Substitutions in a nanobody directed at a galectin β-sheet surface

An exposed β-sheet that mixes hydrophobic and charged side chains poses a double problem for a binder, which must cover the nonpolar surface while accommodating charges that would otherwise be solvated by water. The target here, a galectin from Diprotodontia, presented such a surface to a 121-residue nanobody (VHH). All structures were generated computationally, and the effects on binding were predicted from them rather than measured.

Target sequence: MAQPIAAYDMNLTQGAFIRIAGDILPDARHFSIDIGEDNSNFALHFNARFNYLGSHHVIICNTKRGDYFGRERKMKHFPFQRGARTEIFIAFDERFFVVKLHDGFVFSFLNRTDTERINYVGTHGDIAVRSLGFE

Starting nanobody sequence: QVQLQESGGGLVQPGGSLRLSCAASGFTDIVIVMSWVRQAPGEGREWVSSIDVTDGDTYYADSVKGRFTIARDNVKNTLYLLMDSLKSDDTAVYYCARLTLLPDPRPKKYWGQGTQVTVSS

Modelled complex:
């Protein structure tokens, strides 16, 4: 399990662009990228699962409000490989997050919250983050 | 040159129906989401509906659920908004928008010029 990375008080507005580059651990079970108000309130919870919580090779996206996750959205595409380098781009535009994966696959996730700003970006689990960029 | 052109607005009685169209041309970027947004006189912009191009899912503001339907025609490169059971507070300029991703993967949003919908009381 790699050390989590977190950025607080970022005040990113729409049009914000987040780049996460890292190395997936050789024995990875899962990793997540969380984007929202703080470490308990995620407008986007992006969870890549190799083998985790009964899921196998799937990306799960959700929203978290306090202790509660909303309805899961499964992505049909899973390009991650254990022990490999990856790069994930996340753009924020008021109603939607747009995610581009390292293999060029693109999908969106509805911003289910009233938030117009992103103050928190965090990573957890089996990814060793090498850089976290903001524009 | 990228263009979005709305049409289909007009004057309609309460309870009536309209179909808005948005023709698109010149897009080379990856289109991710297509949306309708409206603006009443003296108000801010209000999101109405979106369709996610990547999976076909549709989304609606609570104020229009059950009355409005978003659809697209990929052959004609046209986005539609079917509006039923129109009310006076639906009076607004309706804009279509596209959210795209540029190759250096920055998001870019394009807007049409708008079409007026007036629901007379």
């Amino acid at each position: 399990m790699a050390q989590p990375i977190a950025a607080y008080d970022m005040n990113l507005t729409q049009g914000a662009f987040i780049r996460i580059a890292g190395d997936i651990l050789p024995d990875a079970r899962h990793f997540s990228i969380d984007i929202g108000e703080d470490n308990s309130n995620f407008a986007l919870h992006f969870n890549a699962r190799f083998n985790y919580l009964g899921s196998h090779h799937v990306i799960i996206c959700n929203t978290k409000r306090g202790d509660y996750f909303g309805r899961e959205r499964k992505m049909k595409h899973f390009p991650f490989q254990r022990g490999a380098r990856t790069e994930i781009f996340i753009a924020f535009d008021e109603r939607f997050f747009v995610v581009k994966l390292h293999d060029g696959f693109v999908f969106s996730f509805l911003n289910r919250t009233d938030t117009e700003r992103i103050n928190y970006v965090g990573t957890h689990g089996d990814i060793a983050v090498r850089s976290l960029g903001f524009e | 040159q990228v263009q979005l052109q709305e049409s289909g607005g007009g004057l309609v009685q309460p309870g009536g129906s309209l179909r808005l169209s948005c023709a698109a041309s010149g897009f080379t970027d990856i289109v991710i989401v297509m949306s309708w947004v409206r603006q009443a006189p003296g108000e801010g912009r209000e999101w109405v509906s979106s369709i996610d191009v990547t999976d076909g899912d549709t989304y609606y503001a609570d104020s229009v659920k059950g009355r409005f339907t978003i659809a697209r025609d990929n052959v004609k490169n046209t986005l539609y908004l079917l509006m039923d059971s129109l009310k006076s507070d639906d009076t607004a300029v309706y804009y279509c928008a596209r959210l795209t991703l540029l190759p250096d993967p920055r998001p870019k949003k394009y807007w049409g010029q708008g079409t007026q919908v007036t629901v007379s009381s």

Residues were numbered sequentially along each chain, not by an antibody scheme. In the starting model, binder V33, S50 and Y59 surrounded target F96, while binder I32, L99 and L101 together covered target V98 and V106. Binder P105 lay against target F17, F89 and K100, and binder P107 against target A91. Salt bridges joined binder D52 and D55 to target R73, and binder K109 to target D93. Each variant was made from the running best, initially this design, and compared with it.

1. For this binder, P107H in CDR3 was predicted to hinder binding. Proline had rested on target A91. Histidine kept that contact, reached target G15 and hydrogen-bonded to target D93, but binder L99 lost contact with target V98. The larger, polar ring may have disturbed neighbouring packing by more than a hydrogen bond could repay. Proline was retained.

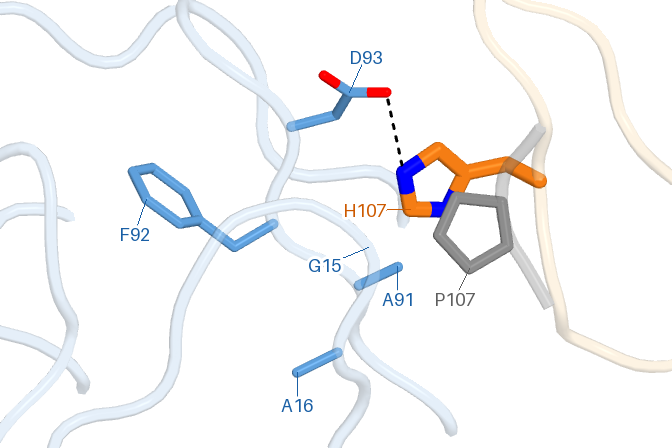
Binder substitution P107H, with the old side chain in gray, the new one in orange and target residues, including G15, A91 and D93, in blue. Here and below, any dashes link polar atoms that lie close in one sampled model; the discussion ignores those that don't recur across predictions.

2. Relative to the running best, L99F in CDR3 made the nanobody a poorer predicted binder. Phenylalanine touched target D93 and V98, as leucine had, and binder P107 gained a contact with target F17. The contacts did not explain the decline, although a rigid aromatic ring may have fitted this space less well. Leucine was kept.

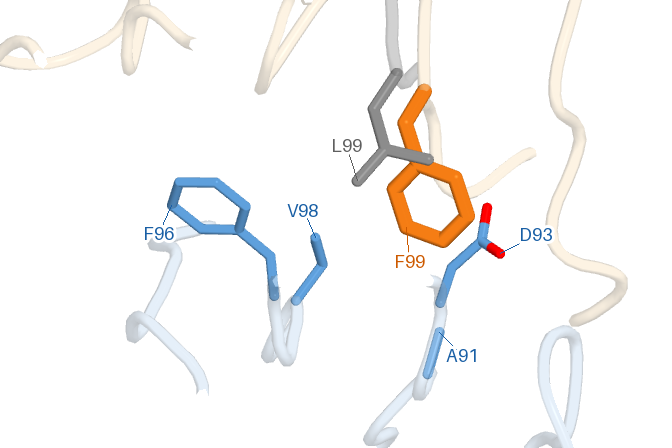
Binder substitution L99F beside target D93, F96 and V98.

3. The P105H variant, altered in CDR3, was computed to be a stronger binder than the running best. Histidine met the same target residues as proline: F17, F89 and K100. The adjacent binder R106 gained contacts with target F17 and E135, while binder L101 lost target V106. Removing proline's backbone constraint may have let the loop present its arginine more favorably. P105H was carried forward.

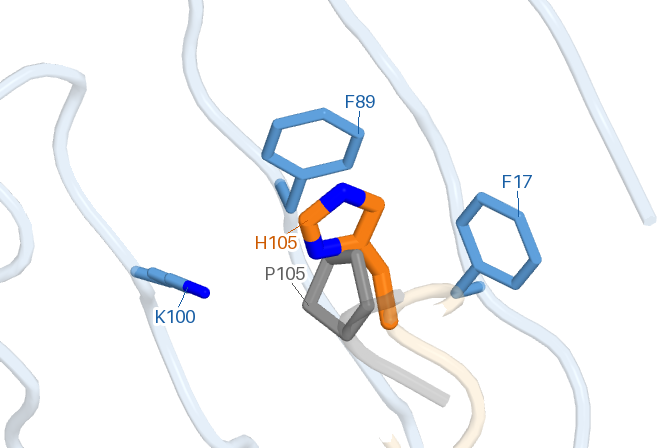
Binder substitution P105H with target F17, F89 and K100.

4. In the presence of D55Q in CDR2, modelled binding appeared unaffected. Aspartate's salt bridge to target R73 gave way to glutamine packing against target M75. Binder D52 also lost its bridge to that arginine, while binder Y59 gained a hydrogen bond to it. Either the new contacts compensated or the ion pairs had contributed little. The substitution was not adopted.

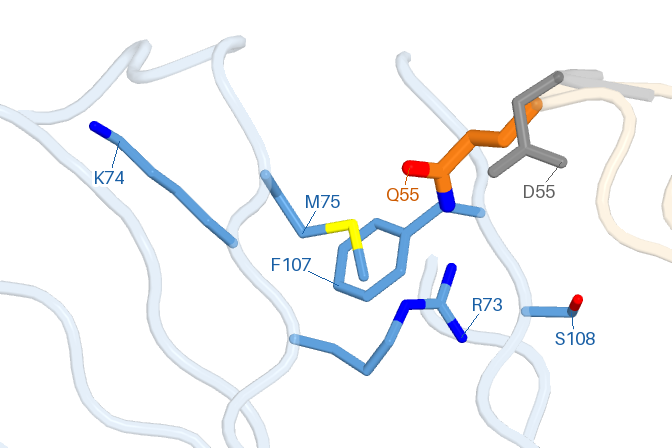
Binder substitution D55Q near target R73, K74 and M75.

5. R106V in CDR3 was predicted to hinder binding. Arginine had lain against target F17 and formed a salt bridge with target E135, whereas valine preserved only the contact with the aromatic ring. This suggested that nonpolar packing was only part of arginine's contribution, and that its reach and positive charge also mattered. Arginine stayed.

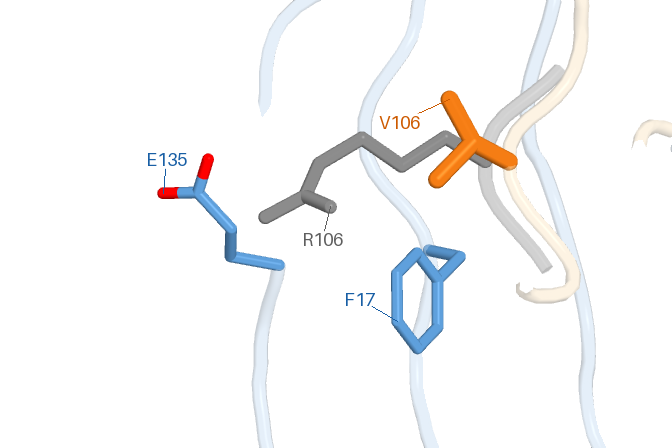
Binder substitution R106V with target F17 and E135.

6. Relative to the running best, S50A in CDR2 together with L99D in CDR3 made the nanobody a far poorer predicted binder. Serine had contacted target F96, and leucine target D93 and V98. The variant could not be placed reliably on the target, so its contacts were unknown. A carboxylate beside target D93 and V98 would plausibly suffer both repulsion and loss of hydration, but neither substitution was tested alone. Both were discarded.

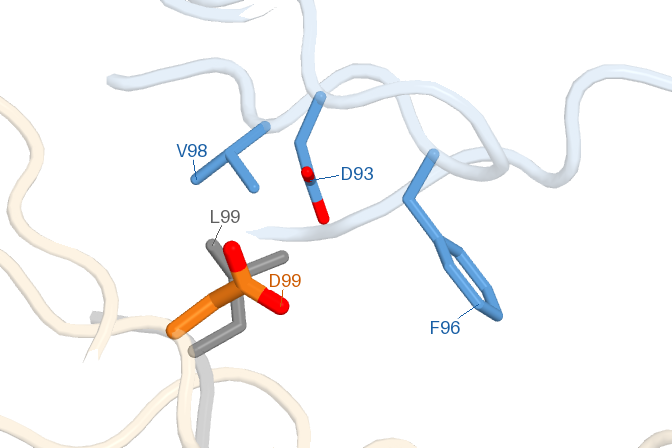
Binder substitution L99D with target D93, F96 and V98.

7. The L101Y variant, altered in CDR3, was modelled as a weaker binder than the running best. Leucine had touched target V98 and K100; tyrosine kept the lysine but exchanged target V98 for V106. Binder H105 gained a hydrogen bond to target K100, and binder P107 lost target G15. The bulkier ring may have shifted the loop into a less favorable fit, and it was not retained.

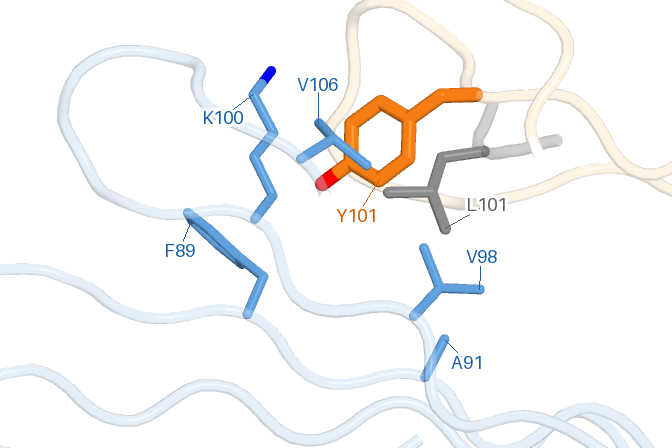
Binder substitution L101Y among target V98, K100 and V106.

8. In the presence of H105Y, predicted binding appeared greatly diminished. Tyrosine maintained histidine's contacts with target F89 and K100 but lost target F17, and binder R106 no longer lay against target E135. An aromatic ring alone was apparently insufficient, and the longer side chain may have displaced this part of CDR3. Histidine remained.

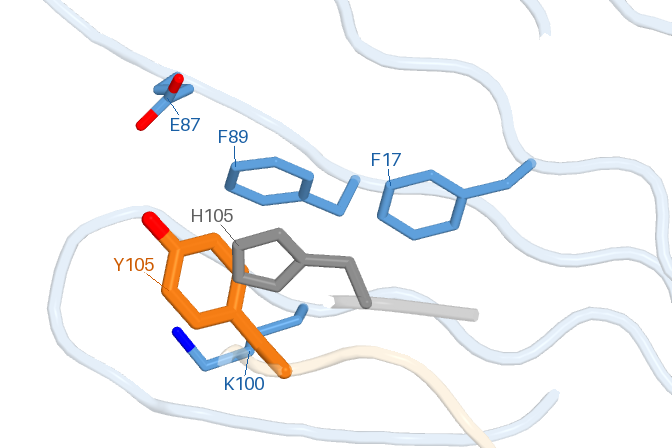
Binder substitution H105Y beside target F17, F89 and K100.

9. For this binder, I32M in CDR1 was computed to hinder binding. Methionine kept isoleucine's contacts with target V98 and V106 and extended to target F107, while binder L101 lost target K100. The extra reach may not have offset that loss and the cost of ordering a flexible side chain. The running best was unchanged.

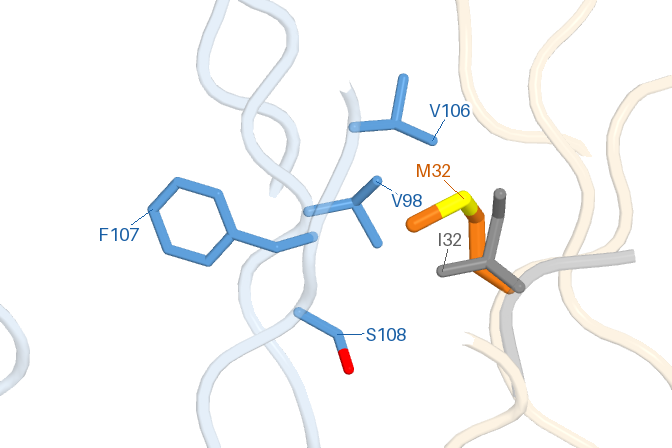
Binder substitution I32M with target V98, V106 and F107.

10. Relative to the running best, D52T in CDR2 combined with H105G in CDR3 gave a poorer predicted binder. Threonine touched target F96 in place of aspartate's salt bridge to target R73 and hydrogen bond to target S108. Glycine left target F89 and only grazed target F17 and K100. Binder R106 also lost its packing against target E135. New contacts from binder L101, P103 and P107, to target V106, K100 and F17 respectively, apparently did not compensate. The decline could not be assigned to either substitution, and neither was kept.

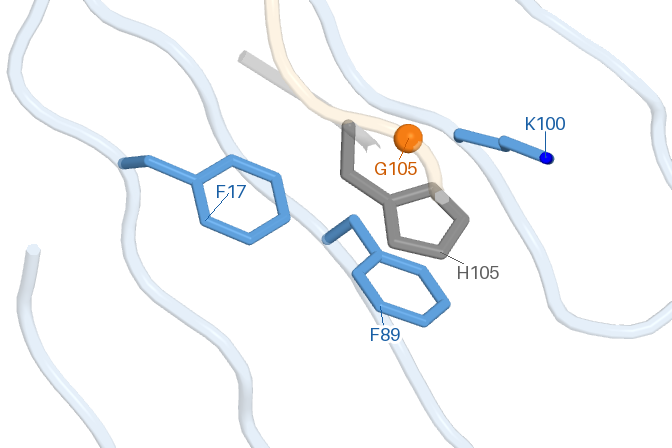
Binder substitution H105G with target F17, F89 and K100.

11. The K109R variant, altered in CDR3, was essentially no different from the running best in predicted binding. Lysine had formed a salt bridge with target D93, and arginine bridged both target D93 and E94. Either cation seemed to satisfy this acidic patch, with little net return from the additional ion pair. Lysine was retained.

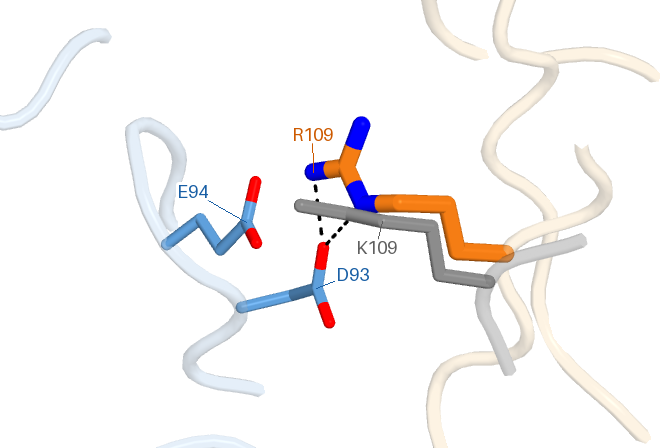
Binder substitution K109R beside target D93 and E94.

12. In the presence of L99M, computed binding appeared greatly diminished. Methionine preserved leucine's contacts with target D93 and V98, but the rest of CDR3 changed. Binder H105, R106 and P107 lost their packing against target F17, E135 and G15, respectively, although binder L101 gained target V106 and binder H105 hydrogen-bonded to target K100. Leucine's branched shape may have supported the loop in a way that hydrophobicity alone could not. The variant was set aside.

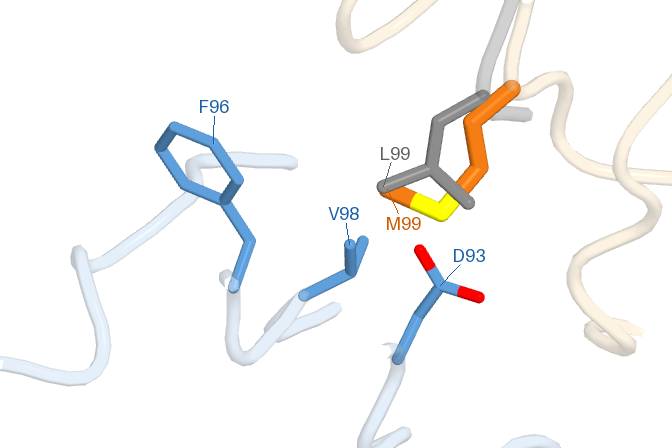
Binder substitution L99M near target D93, F96 and V98.

13. V33Y in CDR1 was predicted to hinder binding. Tyrosine kept valine's contact with target F96 and added hydrogen bonds to the side chain and backbone of target D93. Despite further gains by binder L101 and H105, binder R106 lost its packing against target F17 and E135, and binder P107 lost target G15. Accommodating the large ring probably came at the expense of CDR3. Valine stayed.

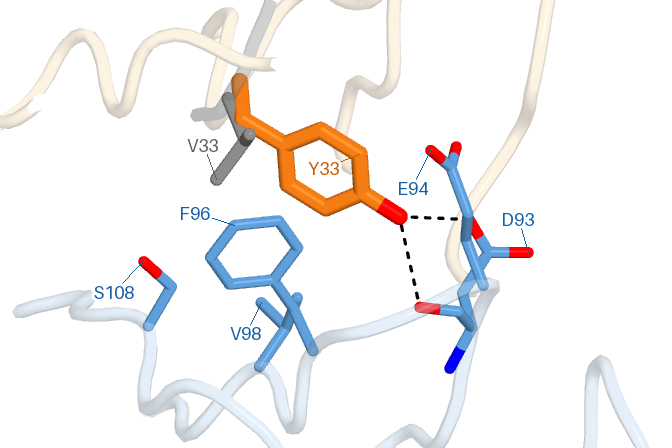
Binder substitution V33Y with target D93, E94 and F96.

14. Relative to the running best, K109G made the nanobody a far poorer predicted binder. Glycine scarcely reached target D93, and the salt bridge disappeared, as did the packing of binder R106 against target E135. New contacts from binder L101 to target V106 and from binder W111 to target E94 did not make up the difference. Given that arginine was tolerated, the position appeared to need a long cationic side chain, although glycine's flexibility may also have contributed. Lysine was kept.

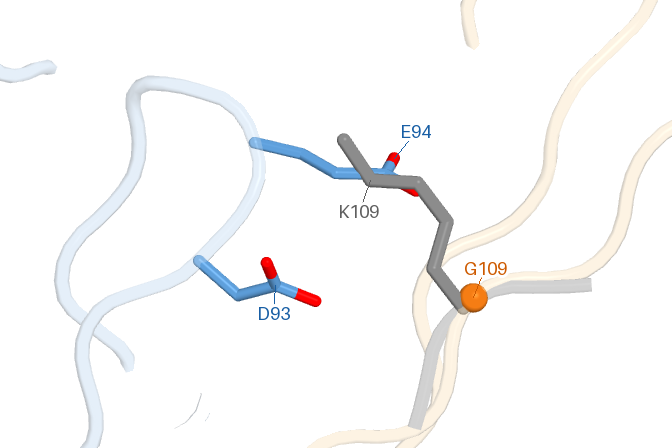
Binder substitution K109G with target D93 and E94.

15. The P107V variant was predicted to be a stronger binder than the running best. Valine preserved proline's contacts with target G15 and A91 and added target V98, while binder L101 moved from target V98 to V106. A compact, branched, nonpolar side chain seemed to suit these small hydrophobic neighbours, consistent with the poorer result for histidine here. P107V was carried forward alongside P105H.

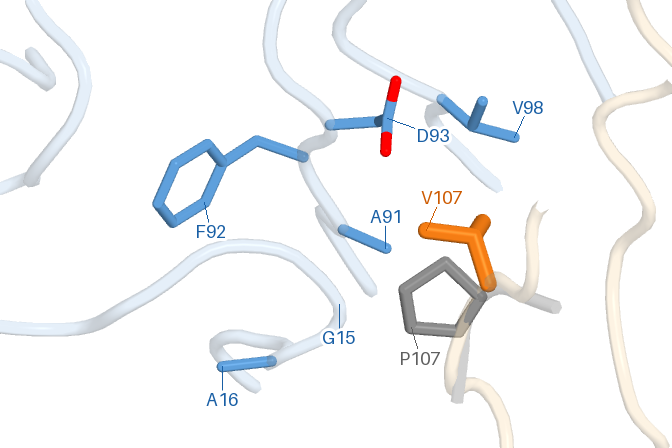
Binder substitution P107V among target G15, A91 and V98.

16. In the presence of D55M, modelled binding appeared unaffected. Methionine only brushed target R73 and M75, and the salt bridges from binder positions 52 and 55 to that arginine were both lost. Binder T54 gained a contact with target F105 and a hydrogen bond to the backbone of target V106. As with glutamine, nearby adjustments may have absorbed the loss of charge. Aspartate was retained.

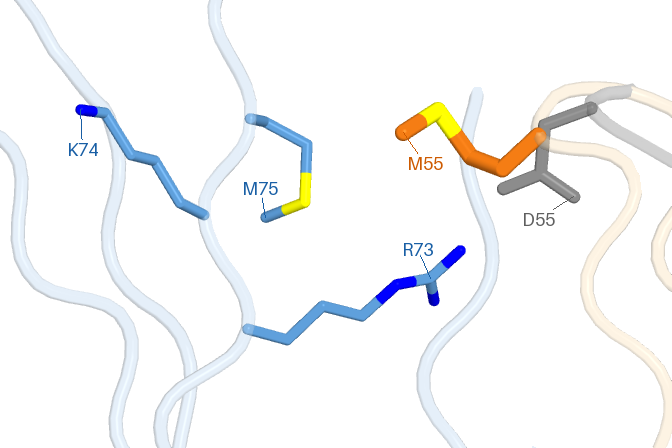
Binder substitution D55M beside target R73, K74 and M75.

17. For this binder, I32P in CDR1 together with D57L in CDR2 was predicted to help binding. Isoleucine had by then touched only target V98, whereas proline met both target V98 and V106. Leucine packed against target R73, where aspartate had formed a salt bridge. In addition, binder I30 gained packing against target V106, binder T54 against target F105, and binder D52 hydrogen-bonded to the backbone of target S108. Proline may have stiffened CDR1, and leucine may have covered the arginine's aliphatic stem, but their contributions were not separated. Both were carried forward.

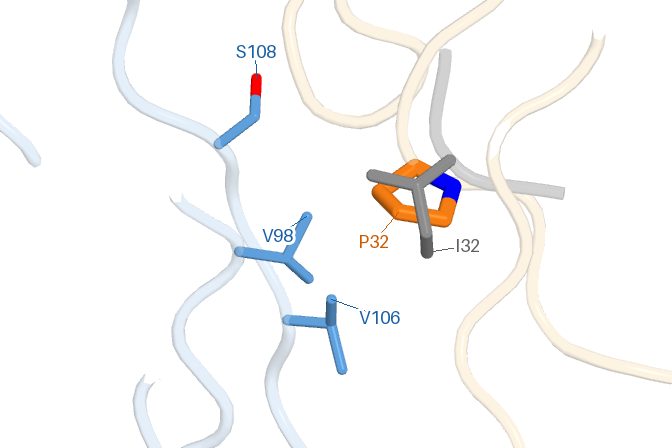
Binder substitution I32P with target V98, V106 and S108.

18. Relative to the running best, D55N gave an equivalent predicted binder. Asparagine made only marginal contact with target R73 in place of the salt bridge. Binder T54 lost its contacts with target F105 and V106, and binder D52 its hydrogen bond to the backbone of target S108, while binder V107 gained a main-chain hydrogen bond with target G15. The charge at binder position 55 again seemed dispensable. The substitution was not adopted.

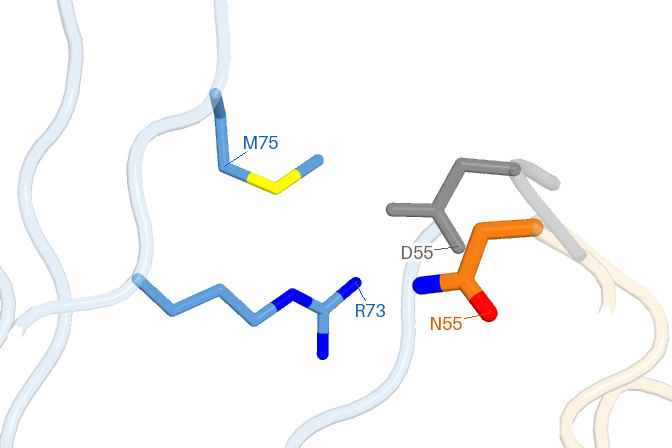
Binder substitution D55N near target R73 and M75.

The best design overall was variant 17, which carried I32P, D57L, P105H and P107V. It was predicted to bind far better than the starting nanobody, and its interface was modelled with confidence.

Final nanobody sequence: QVQLQESGGGLVQPGGSLRLSCAASGFTDIVPVMSWVRQAPGEGREWVSSIDVTDGLTYYADSVKGRFTIARDNVKNTLYLLMDSLKSDDTAVYYCARLTLLPDHRVKKYWGQGTQVTVSS

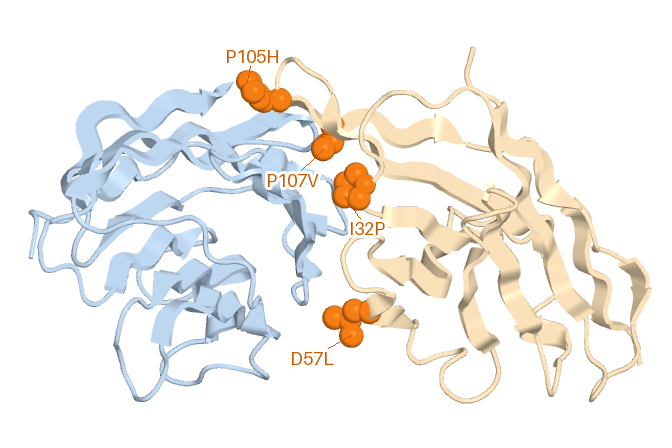
The whole final complex, with the target in pale blue, the binder in pale orange and the side chains that differ from the start as orange spheres.

Taken together, the predictions favored a closely fitted hydrophobic centre flanked by complementary charges. In the binder's CDR3, they favored leucine at 99 beside target D93, leucine at 101 across target V98, K100 and V106, histidine at 105 against target F17 and F89, and valine at 107 over target A91 and V98. Long cationic side chains were preferred opposite the target's acids: arginine at binder position 106 for target E135, and lysine or arginine at binder position 109 for target D93.

In CDR1 and CDR2, the predictions favored the small binder V33 on target F96, and the combination of binder P32 on target V98 and V106 with binder L57 on target R73. Binder D52 and Y59 supplied polar contacts to that arginine, though their individual worth was not tested, and binder position 55 accepted aspartate, asparagine, glutamine or methionine about equally. The changes to avoid in the binder were removal of the positive charge at 106 or 109, large rings at 33, 99, 101 or 107, tyrosine at 105, and methionine at 32 or 99. Added bulk or hydrogen bonds often came with lost CDR3 packing, and in those cases predicted binding generally weakened.